# Computed Mutations in a Helical Minibinder Against a Fusobacteriaceae AAA Domain-Containing Protein

## The chemical problem

The target is an AAA domain-containing protein from Fusobacteriaceae, and the sequence shown may be only one domain of it. Its chosen site is chemically mixed. Target residues I145, I149, L178, F181 and F182 form a greasy surface that calls for nonpolar side chains. Around it lie charged residues, including K139, E150 and E173, and a stretch near G154 and N155 whose backbone can hydrogen-bond. A binder must bury grease without neglecting this polar rim.

Target sequence: MGKIITIKNNKGGVGKSTLSKNIAHGLAMLDFKTALITSDAQNDSLILLGGWFEGGKGFKSFVQNGEEIKIKIRENLDYFPVETDIFGINLKSKIRNAFNSLKDNYDFIIVDCAPVFNVLNDIILEITDEIIVPIKLDKLSTAGITRLIEKAEGNKITQIVPNLYRNTKISREYFQNLSNFFNDTGVTLTNPIPESVIEEQLSEKGKTIWETQSKKAEELQSLYGEIIGGIIND

The starting design is a 73-residue minibinder. Helix 1 supplies most of the interface, and helix 2 adds contacts near target F181.

Starting design: GKLSSEQRKEVLKNIFKAVGVFGDLMDMAENGDDDEERKEALEERYEELKERIKEILKQAEKEDRERRRRRGR

Predicted complex (target, then binder):
């Protein structure tokens, strides 16, 4: 059955939607049937893929009524927009059933999870198979992780991804300090993903890091390949 | 996989507590804060957290070895 991979940090501004689109498209290009779902009604990862949500029915309608609204945004990649992030407590079992149905139809379900805790996101954290946590290498990023660690099952957090990396003395010292702790934990601290002009330019054009022949993208492509390798190989 | 879900939670919590203490030490250095007593307290706390992480990992390895012995007898 398909695997649910949730990308979450309760601290905003960590590049979560950019990670989500690049991971999802990378899996799709490897011929895995992939769904990209957001729990944030802004639908930022759709915009970054050059897509449109005209409004109306989306993932909440699918949960409530079984009405499947999806956008084929790339080969092997379907996007599930959300029309609202307000889900009532009475929808908990229907949310679980909707994700079980997606696991029957997709190899990977990538969830670009909003940075808040609510009914939808609490169920997502309960049913997810893995959690990937983007962070920035600064003092404030730790607060979002602490709350996530308390809410999640510990064995589900599999990768910590330093993102939007600037090669400064402070960032290098945080990374070196953090990396000292991850040996033998079963949690991967990835190499940092740098801030990148080529990523910004591609995002403005609605493209992923994979949709370029520029050699400037090769470092990012390699780093995303490592994250995707961790997803595929457990 | 040697850590239980609860052990992994505890390791991660202590890792990020240690990072927070490290951040406080970096803040002191950057701002020229020369409160030696506070610095020493933070350094001691950092070492305590490192030892706690090591203890959790050591206990998990011991428990994993015991499980493998029982399965392999």
């Amino acid at each position: 059955m398909g695997k649910i991979i949730t990308i979450k940090n309760n601290k905003g501004g960590v590049g979560k939607s950019t990670l989500s689109k690049n991971i999802a498209h990378g899996l799709a290009m490897l011929d895995f049937k992939t769904a990209l779902i957001t729990s944030d009604a802004q639908n930022d990862s759709l915009i970054l893929l050059g897509g449109w949500f005209e409004g109306g029915k989306g993932f909440k309608s699918f949960v409530q009524n079984g009405e499947e609204i999806k956008i084929k945004i790339r080969e092997n990649l379907d996007y599930f927009p959300v029309e609202t992030d307000i889900f009532g407590i009475n929808l908990k079992s229907k949310i679980r059933n909707a994700f079980n149905s997606l696991k029957d139809n997709y190899d990977f379900i990538i969830v670009d999870c909003a940075p808040v805790f609510n009914v939808l996101n609490d169920i997502i954290l309960e049913i997810t198979d893995e959690i990937i946590v983007p962070i920035k290498l600064d003092k404030l990023s730790t607060a979002g992780i602490t709350r996530l660690i308390e809410k999640a099952e510990g064995n589900k957090i599999t990768q910590i991804v330093p993102n939007l990396y600037r090669n400064t003395k402070i960032s290098r010292e945080y990374f070196q300090n953090l990396s000292n702790f991850f040996n033998d934990t079963g949690v991967t601290l990835t190499n940092p993903i740098p801030e990148s002009v080529i990523e910004e330019q591609l995002s403005e054009k609605g493209k992923t890091i994979w949709e370029t022949q520029s050699k400037k993208a090769e470092e990012l492509q390699s780093l995303y390949g490592e994250i995707i390798g961790g997803i595929i190989n457990d | 996989g040697k850590l239980s879900s609860e052990q992994r939670k505890e390791v991660l919590k202590n890792i990020f507590k240690a990072v927070g203490v490290f951040g406080d030490l970096m803040d002191m250095a950057e701002n020229g804060d020369d409160d030696e007593e506070r610095k020493e307290a933070l350094e001691e706390r950092y070492e305590e957290l490192k030892e706690r992480i090591k203890e959790i990992l050591k206990q998990a390895e011991k428990e994993d070895r015991e499980r493998r012995r029982r399965r392999g007898r």

No measured affinities support the outcomes below; they, like the structures, are computed, and whether any design really binds is unknown. Each design was compared with the working design, meaning the best so far, which at first was the starting design.

## R8W + I15F

Both mutations put larger aromatic side chains on helix 1. The design was far inferior by the score, so the starting design remained the working design. There, binder R8 lay against target G154, N155, G186 and V187 and hydrogen-bonded to the backbone of N155, while I15 packed on F181 and F182. Neither new side chain was placed with confidence, so the contacts cannot explain the result.

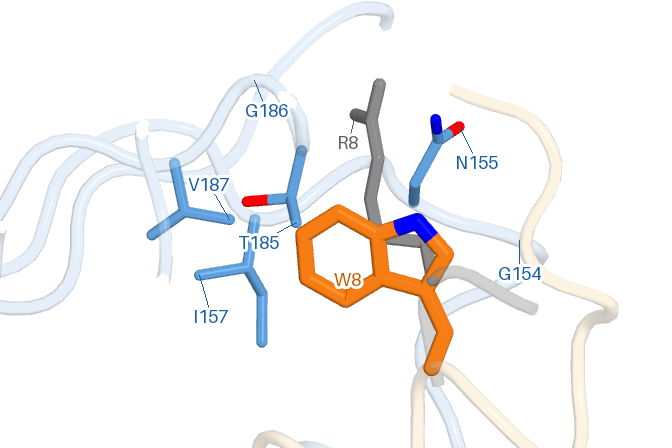
Close-up of R8W, with the old side chain gray, the new one orange and target residues G154, N155, I157, T185, G186 and V187 blue. Throughout, dashed lines are the polar contacts of just the one model drawn; the text counts only contacts that most of the models share.

## L12F + F22M

These helix 1 mutations enlarged one nonpolar side chain and replaced an aromatic one with a flexible thioether. The design was predicted to be strongly deleterious and was not carried forward. F12 kept all of L12's contacts, with target I149, I157, F182 and V187. M22 kept Y174 and N177 but lost E173, and R8 and M26 lost contacts elsewhere. Losing the aromatic ring at position 22 may have contributed, though the pair does not isolate it.

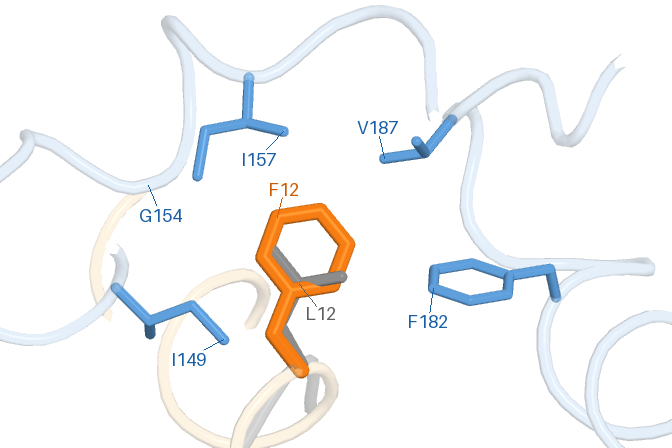
Close-up of L12F near target residues I149, G154, I157, F182 and V187.

## I15M + F22M

Here methionine replaced both I15 and F22 on helix 1. The design was much less likely to bind, by the model, and the working design stood. M15 still packed on target F181 and F182, as I15 had. M22 retained only N177, giving up E173 and Y174, and contacts made by F16, M26 and Y46 also thinned. The clearest local loss was again at position 22, but its share of the outcome remains unresolved.

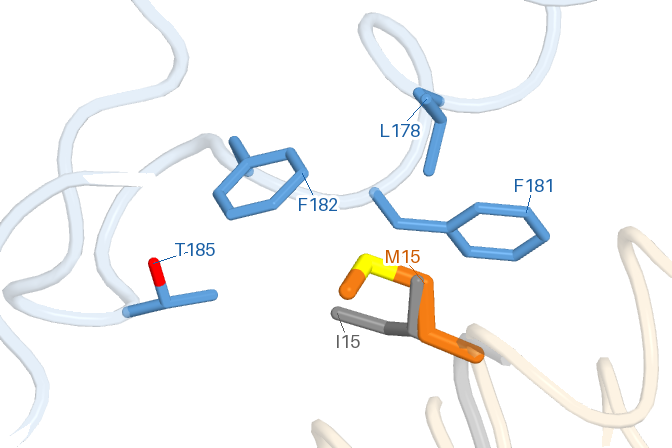
Close-up of I15M near target residues L178, F181, F182 and T185.

## K13L + D27E

Both positions are on helix 1: K13L removed a positive charge, and D27E lengthened an acidic side chain. The design was superior by the score and became the working design. K13 had packed on target I149 and E150 and formed a salt bridge with E150. L13 gave up that salt bridge but added packing on T146. E27 preserved D27's salt bridge with K139. The nonpolar leucine probably suits I149 better than a charged lysine does, although the gain belongs to the pair.

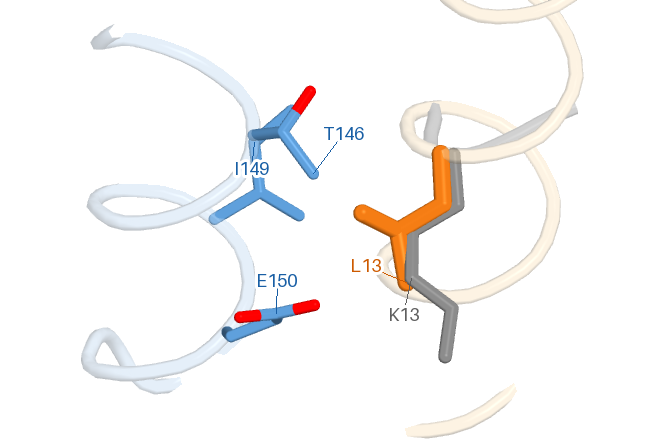
Close-up of K13L near target residues T146, I149 and E150.

## F16M + D24V

On helix 1, F16M removed an aromatic ring and D24V removed a negative charge. The combination was computed to be highly unfavorable, leaving the working design in place. F16 had packed on target T142, I145, I149 and L178; M16 held only I145. D24 had formed a salt bridge with K139, whereas V24 made no steady target contact. Lost packing and lost charge pairing both offer plausible reasons, and a new hydrogen bond from R8 to the backbone of T185 evidently did not compensate.

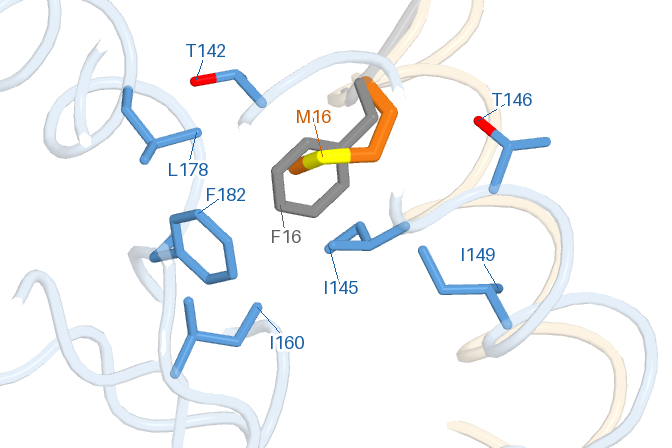
Close-up of F16M near target residues T142, I145, T146, I149, I160, L178 and F182.

## L3D + Y46I

L3D placed a charge in the loop before helix 1, while Y46I took a phenol from helix 2. This design was far less likely to bind, by the model, and was set aside. L3 had packed on target T185, but D3 found no steady partner. I46 kept the packing on F181 without Y46's hydrogen bond to N177. S5 also lost its contacts with G154 and N155. The loss of polar contacts probably mattered more than the scattered new packing by F16, F22 and L25.

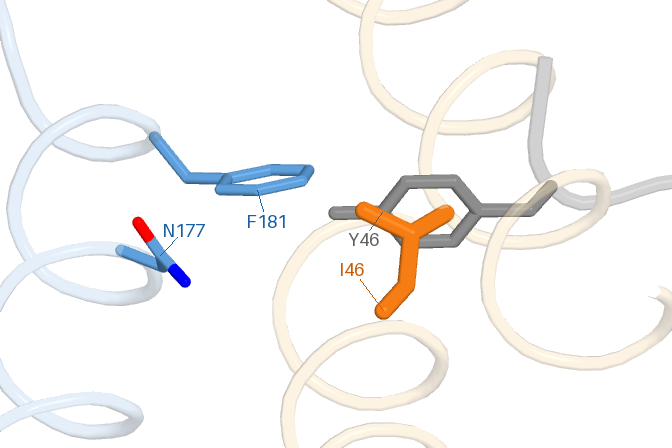
Close-up of Y46I near target residues N177 and F181.

## L3Y + L57H

L3Y put an aromatic residue in the N-terminal loop, and L57H put a polar ring on helix 2. The design was predicted to be deleterious, so the working design did not change. Y3 packed on target D184 as well as T185, the residue L3 had touched. H57 packed on D184, where L57 had made only marginal contact, and K2 gained a salt bridge with D184. Against these gains, R8 lost a hydrogen bond to the backbone of I157. The contacts do not clearly account for the outcome.

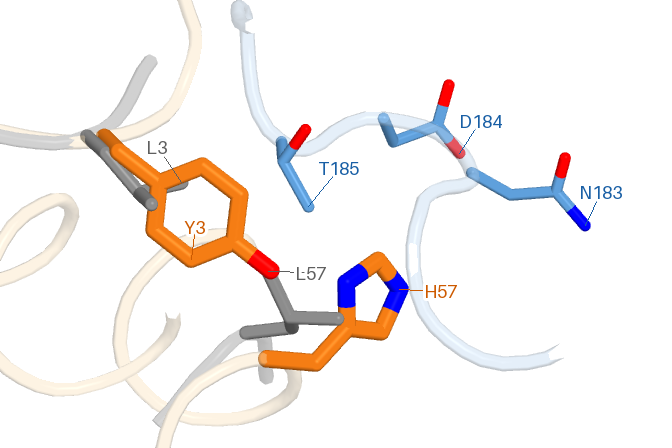
Close-up of L3Y and L57H near target residues N183, D184 and T185.

## V19Y + E40K

V19Y enlarged a helix 1 side chain and gave it a hydroxyl; E40K reversed a charge on helix 2. The design was computed to be favorable and became the new working design. V19 had packed on target Y174 and L178. Y19 kept both, added D138 and T142, and hydrogen-bonded to the backbone of D138. Position 40 had no steady target contact before or after. Tyrosine's combination of aromatic surface and polar hydroxyl is the likelier source of the gain, though E40K was not tested separately.

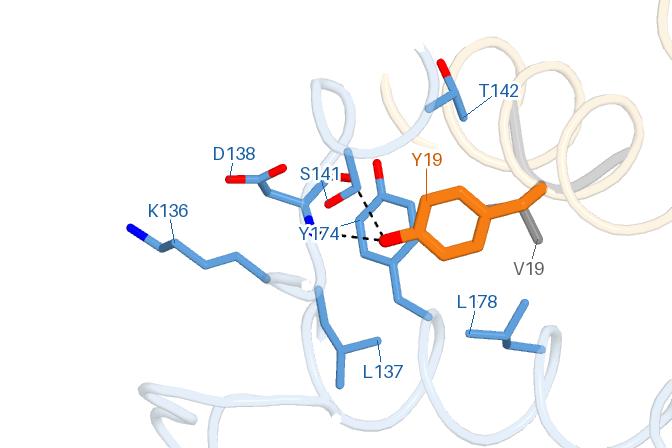
Close-up of V19Y near target residues K136, L137, D138, S141, T142, Y174 and L178.

## L12V + E30R

On helix 1, L12V shortened a nonpolar side chain and E30R reversed a charge. The design was inferior by the score, and the working design was retained. L12 had reached target I149, I157, F182 and V187, but V12 kept only I149. R30 gained packing on I170, which E30 had approached only weakly. Valine's smaller size probably left the greasy surface less well covered, with E30R's effect unresolved.

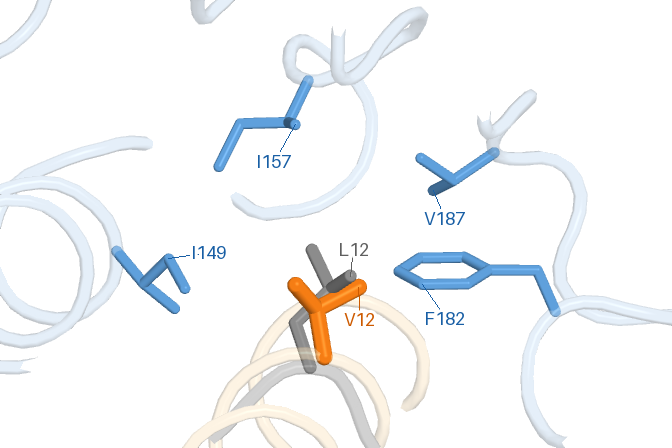
Close-up of L12V near target residues I149, I157, F182 and V187.

## F16V + G23D

F16V replaced an aromatic ring with a small aliphatic group, and G23D introduced an acid, both on helix 1. The pair was predicted to be deleterious and was not adopted. F16 had packed on target I145, I149, L178 and F182; V16 packed only on T142. D23 gained packing and a hydrogen bond with Y174. That polar gain probably could not replace the nonpolar surface lost at position 16.

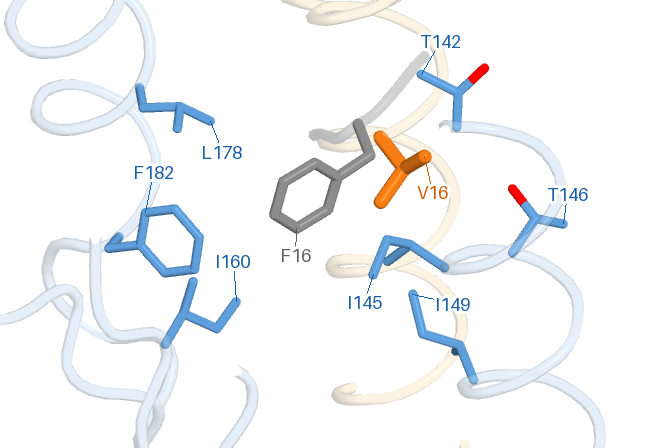
Close-up of F16V near target residues T142, I145, T146, I149, I160, L178 and F182.

## L12V + L13F

These neighboring helix 1 mutations shrank one nonpolar side chain and made the next aromatic. The design was computed to be very unfavorable, and the working design held. V12 again kept only target I149, losing I157, F182 and V187. F13 retained T146 and I149 but not E150. Hydrogen bonds from R8 and K9 to the target backbone were also lost. Reduced coverage by the smaller V12 is a plausible cause, but F13's part cannot be separated.

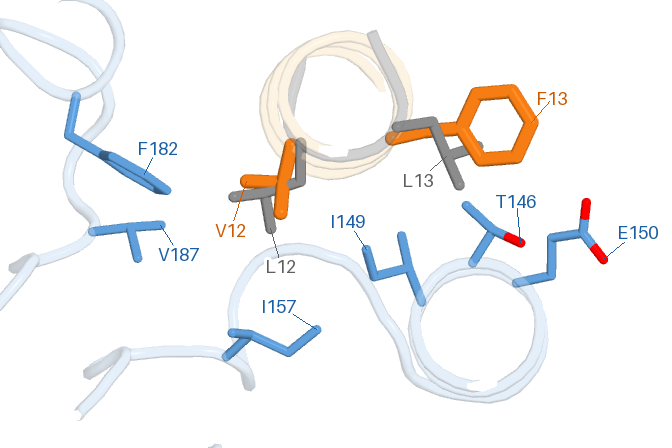
Close-up of L12V and L13F near target residues T146, I149, E150, I157, F182 and V187.

## R8Q + K9Y

Both mutations removed positive charge from the start of helix 1. By the score, the design was far inferior, and it was dropped. R8 had packed on target G154, N155, G186 and V187 and hydrogen-bonded to the backbone of N155 and I157; Q8 kept only packing on N155 and V187. Y9 still packed on I149 and E150 but lost K9's hydrogen bonds to the backbone of E150 and A152. The loss of polar anchoring probably hurt, without showing which mutation cost more.

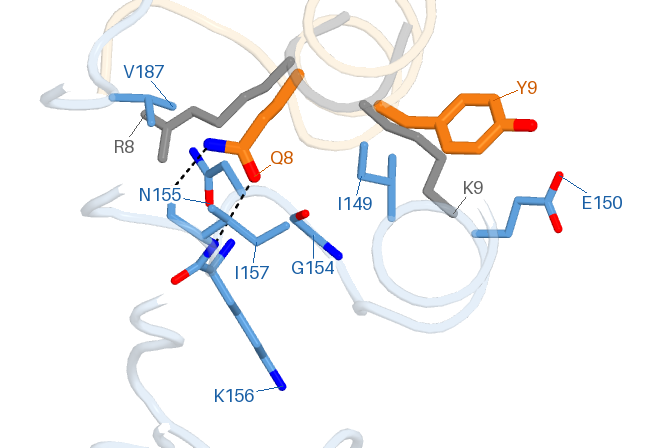
Close-up of R8Q and K9Y near target residues I149, E150, G154, N155, K156, I157 and V187.

## R8T + I15S

Two helix 1 side chains were exchanged for small, hydroxyl-bearing ones. The model rated this design less likely to bind, so the working design carried on. T8 packed only on target G154, without R8's backbone hydrogen bonds. S15 kept F181 but lost F182. A small polar serine probably suits these phenylalanines less well than isoleucine, while the shorter T8 also gave up reach.

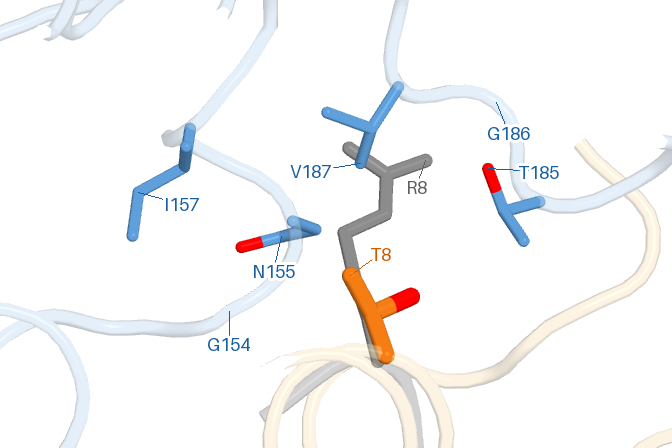
Close-up of R8T near target residues G154, N155, I157, T185, G186 and V187.

## R8S + G20Y

R8S shortened a charged side chain, and G20Y added a large aromatic one farther along helix 1. The design was predicted to be neutral, and the working design was kept. S8 packed on target G154 and N155 but lost G186, V187 and the backbone hydrogen bonds. Y20 packed on K139 and T142, where G20 had barely reached T142. Gains at position 20 may have offset losses at position 8, but the pair cannot prove it.

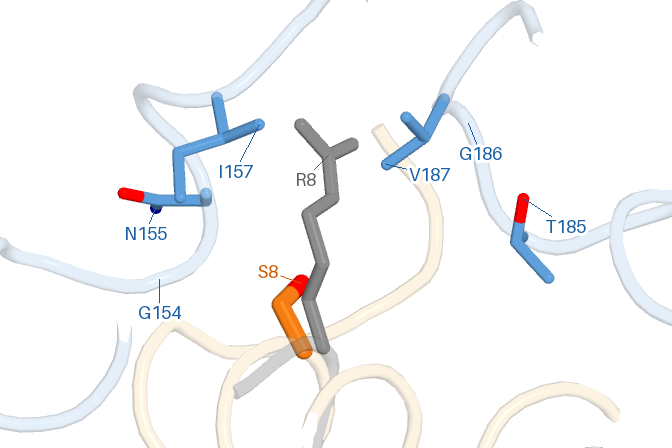
Close-up of R8S near target residues G154, N155, I157, T185, G186 and V187.

## D64Y + R73L

D64Y lies on helix 2 and R73L at the C-terminal end. Together they left the score essentially unchanged, and the working design was not replaced. None of the old or new side chains made steady target contact. That fits a neutral result, although K9 lost its packing on target E150.

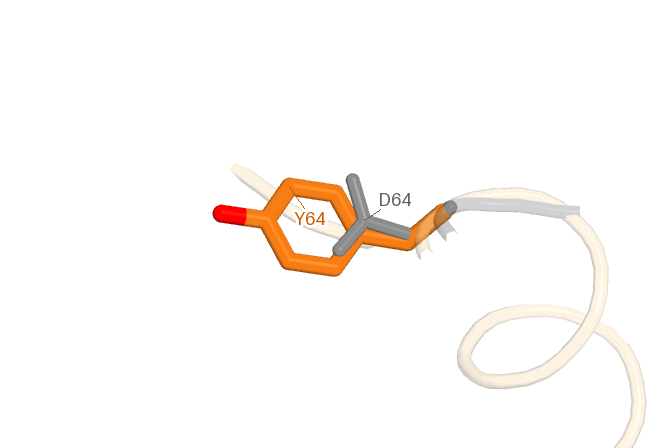
Close-up of D64Y, with no target residue close enough to be drawn.

## L13Y + G23N

L13Y brought a bulky phenol to helix 1, and G23N added a polar side chain farther along it. The design was computed to be strongly unfavorable and went no further. L13 had packed on target T146, I149 and E150; Y13 kept only T146. N23 packed on Y174, but Y19 lost its contacts with D138, including the backbone hydrogen bond. Tyrosine's larger, more polar side chain may suit position 13 less well than leucine, though G23N could also have contributed.

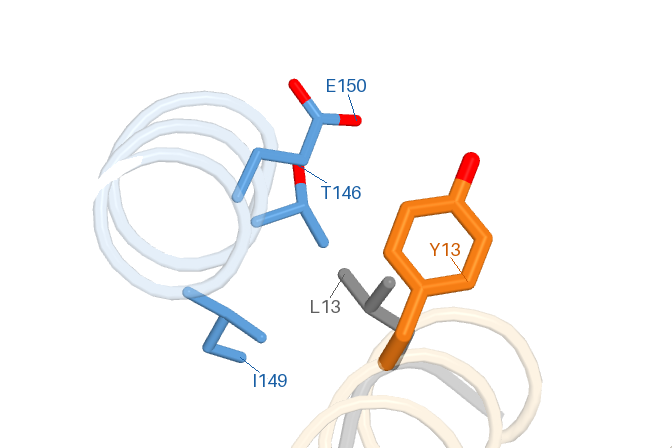
Close-up of L13Y near target residues T146, I149 and E150.

## R8K + I53F

R8K preserved a positive charge on helix 1, while I53F introduced an aromatic ring on helix 2. This design was inferior by the score, and the working design remained. K8 packed on target G154, N155 and V187 but lost G186 and R8's backbone hydrogen bonds. F53 kept F181 and added T185. Charge alone apparently did not reproduce arginine's contacts, but I53F may share responsibility.

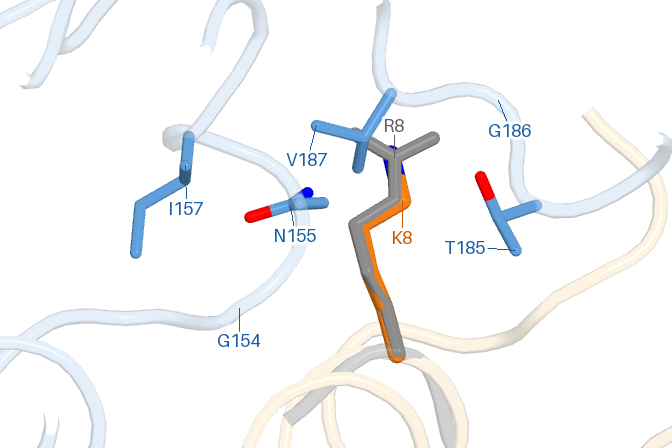
Close-up of R8K near target residues G154, N155, I157, T185, G186 and V187.

## L3H + I53F

L3H placed a polar ring in the N-terminal loop, paired with the same enlargement on helix 2. The design was predicted to be deleterious and did not displace the working design. H3 still packed on target T185, and F53 again touched both F181 and T185. However, S5 lost hydrogen bonds to N155, and K9 lost packing on E150. Weaker polar contacts nearby may explain the result, but neither mutation can be singled out.

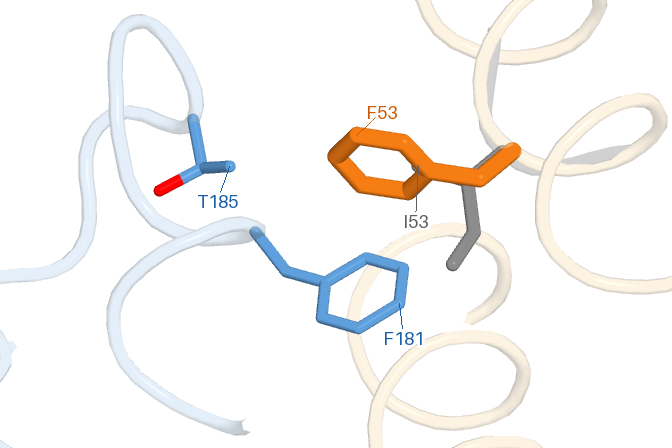
Close-up of I53F near target residues F181 and T185.

## The final design

The best design overall was the one carrying K13L, D27E, V19Y and E40K. It was far superior to the starting design by the score.

Final design: GKLSSEQRKEVLLNIFKAYGVFGDLMEMAENGDDDEERKKALEERYEELKERIKEILKQAEKEDRERRRRRGR

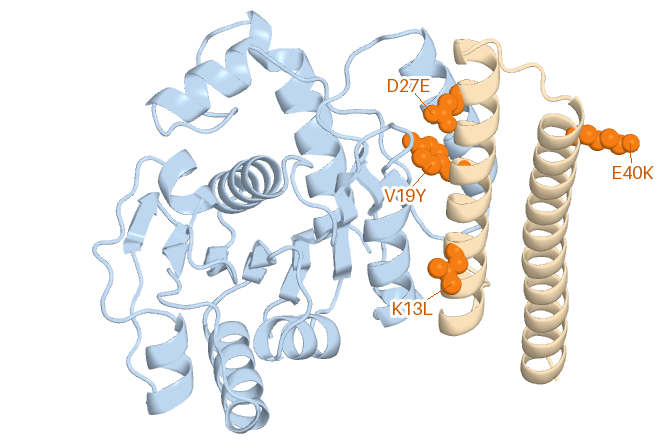
The whole final complex, with the target pale blue, the binder pale orange and side chains that differ from the start shown as orange spheres.

## What this target wants from a binder

The predictions favor a helix 1 with a continuous nonpolar face. Leucine at position 12 covers target I149, I157, F182 and V187; both designs with the smaller valine scored worse. Leucine at 13 suits the T146 and I149 area, while the designs with phenylalanine or tyrosine there fared much worse, always alongside another mutation. Phenylalanine at 16 is favored over methionine or valine for covering I145, I149 and L178. Isoleucine at 15 and phenylalanine at 22 also look worth keeping, with less certainty because their replacements were never tested alone.

The rim asks for well-placed polarity. Tyrosine at 19 combines packing on Y174 and L178 with a hydrogen bond to the backbone of D138. Acids at 24 and 27 pair with K139. S5, R8 and K9 reach the backbone between E150 and I157, but R8 is not proven essential: serine there, combined with G20Y, was predicted to be neutral. On helix 2, Y46 can both pack on F181 and hydrogen-bond to N177.

The predictions advise against trimming the nonpolar face, placing an acid at position 3 or assuming that added contacts bring a gain. Enlarging I53 to phenylalanine added contact with T185, yet both designs containing it scored worse. Because every design joined two mutations, these preferences are best read as hypotheses for single-mutation tests.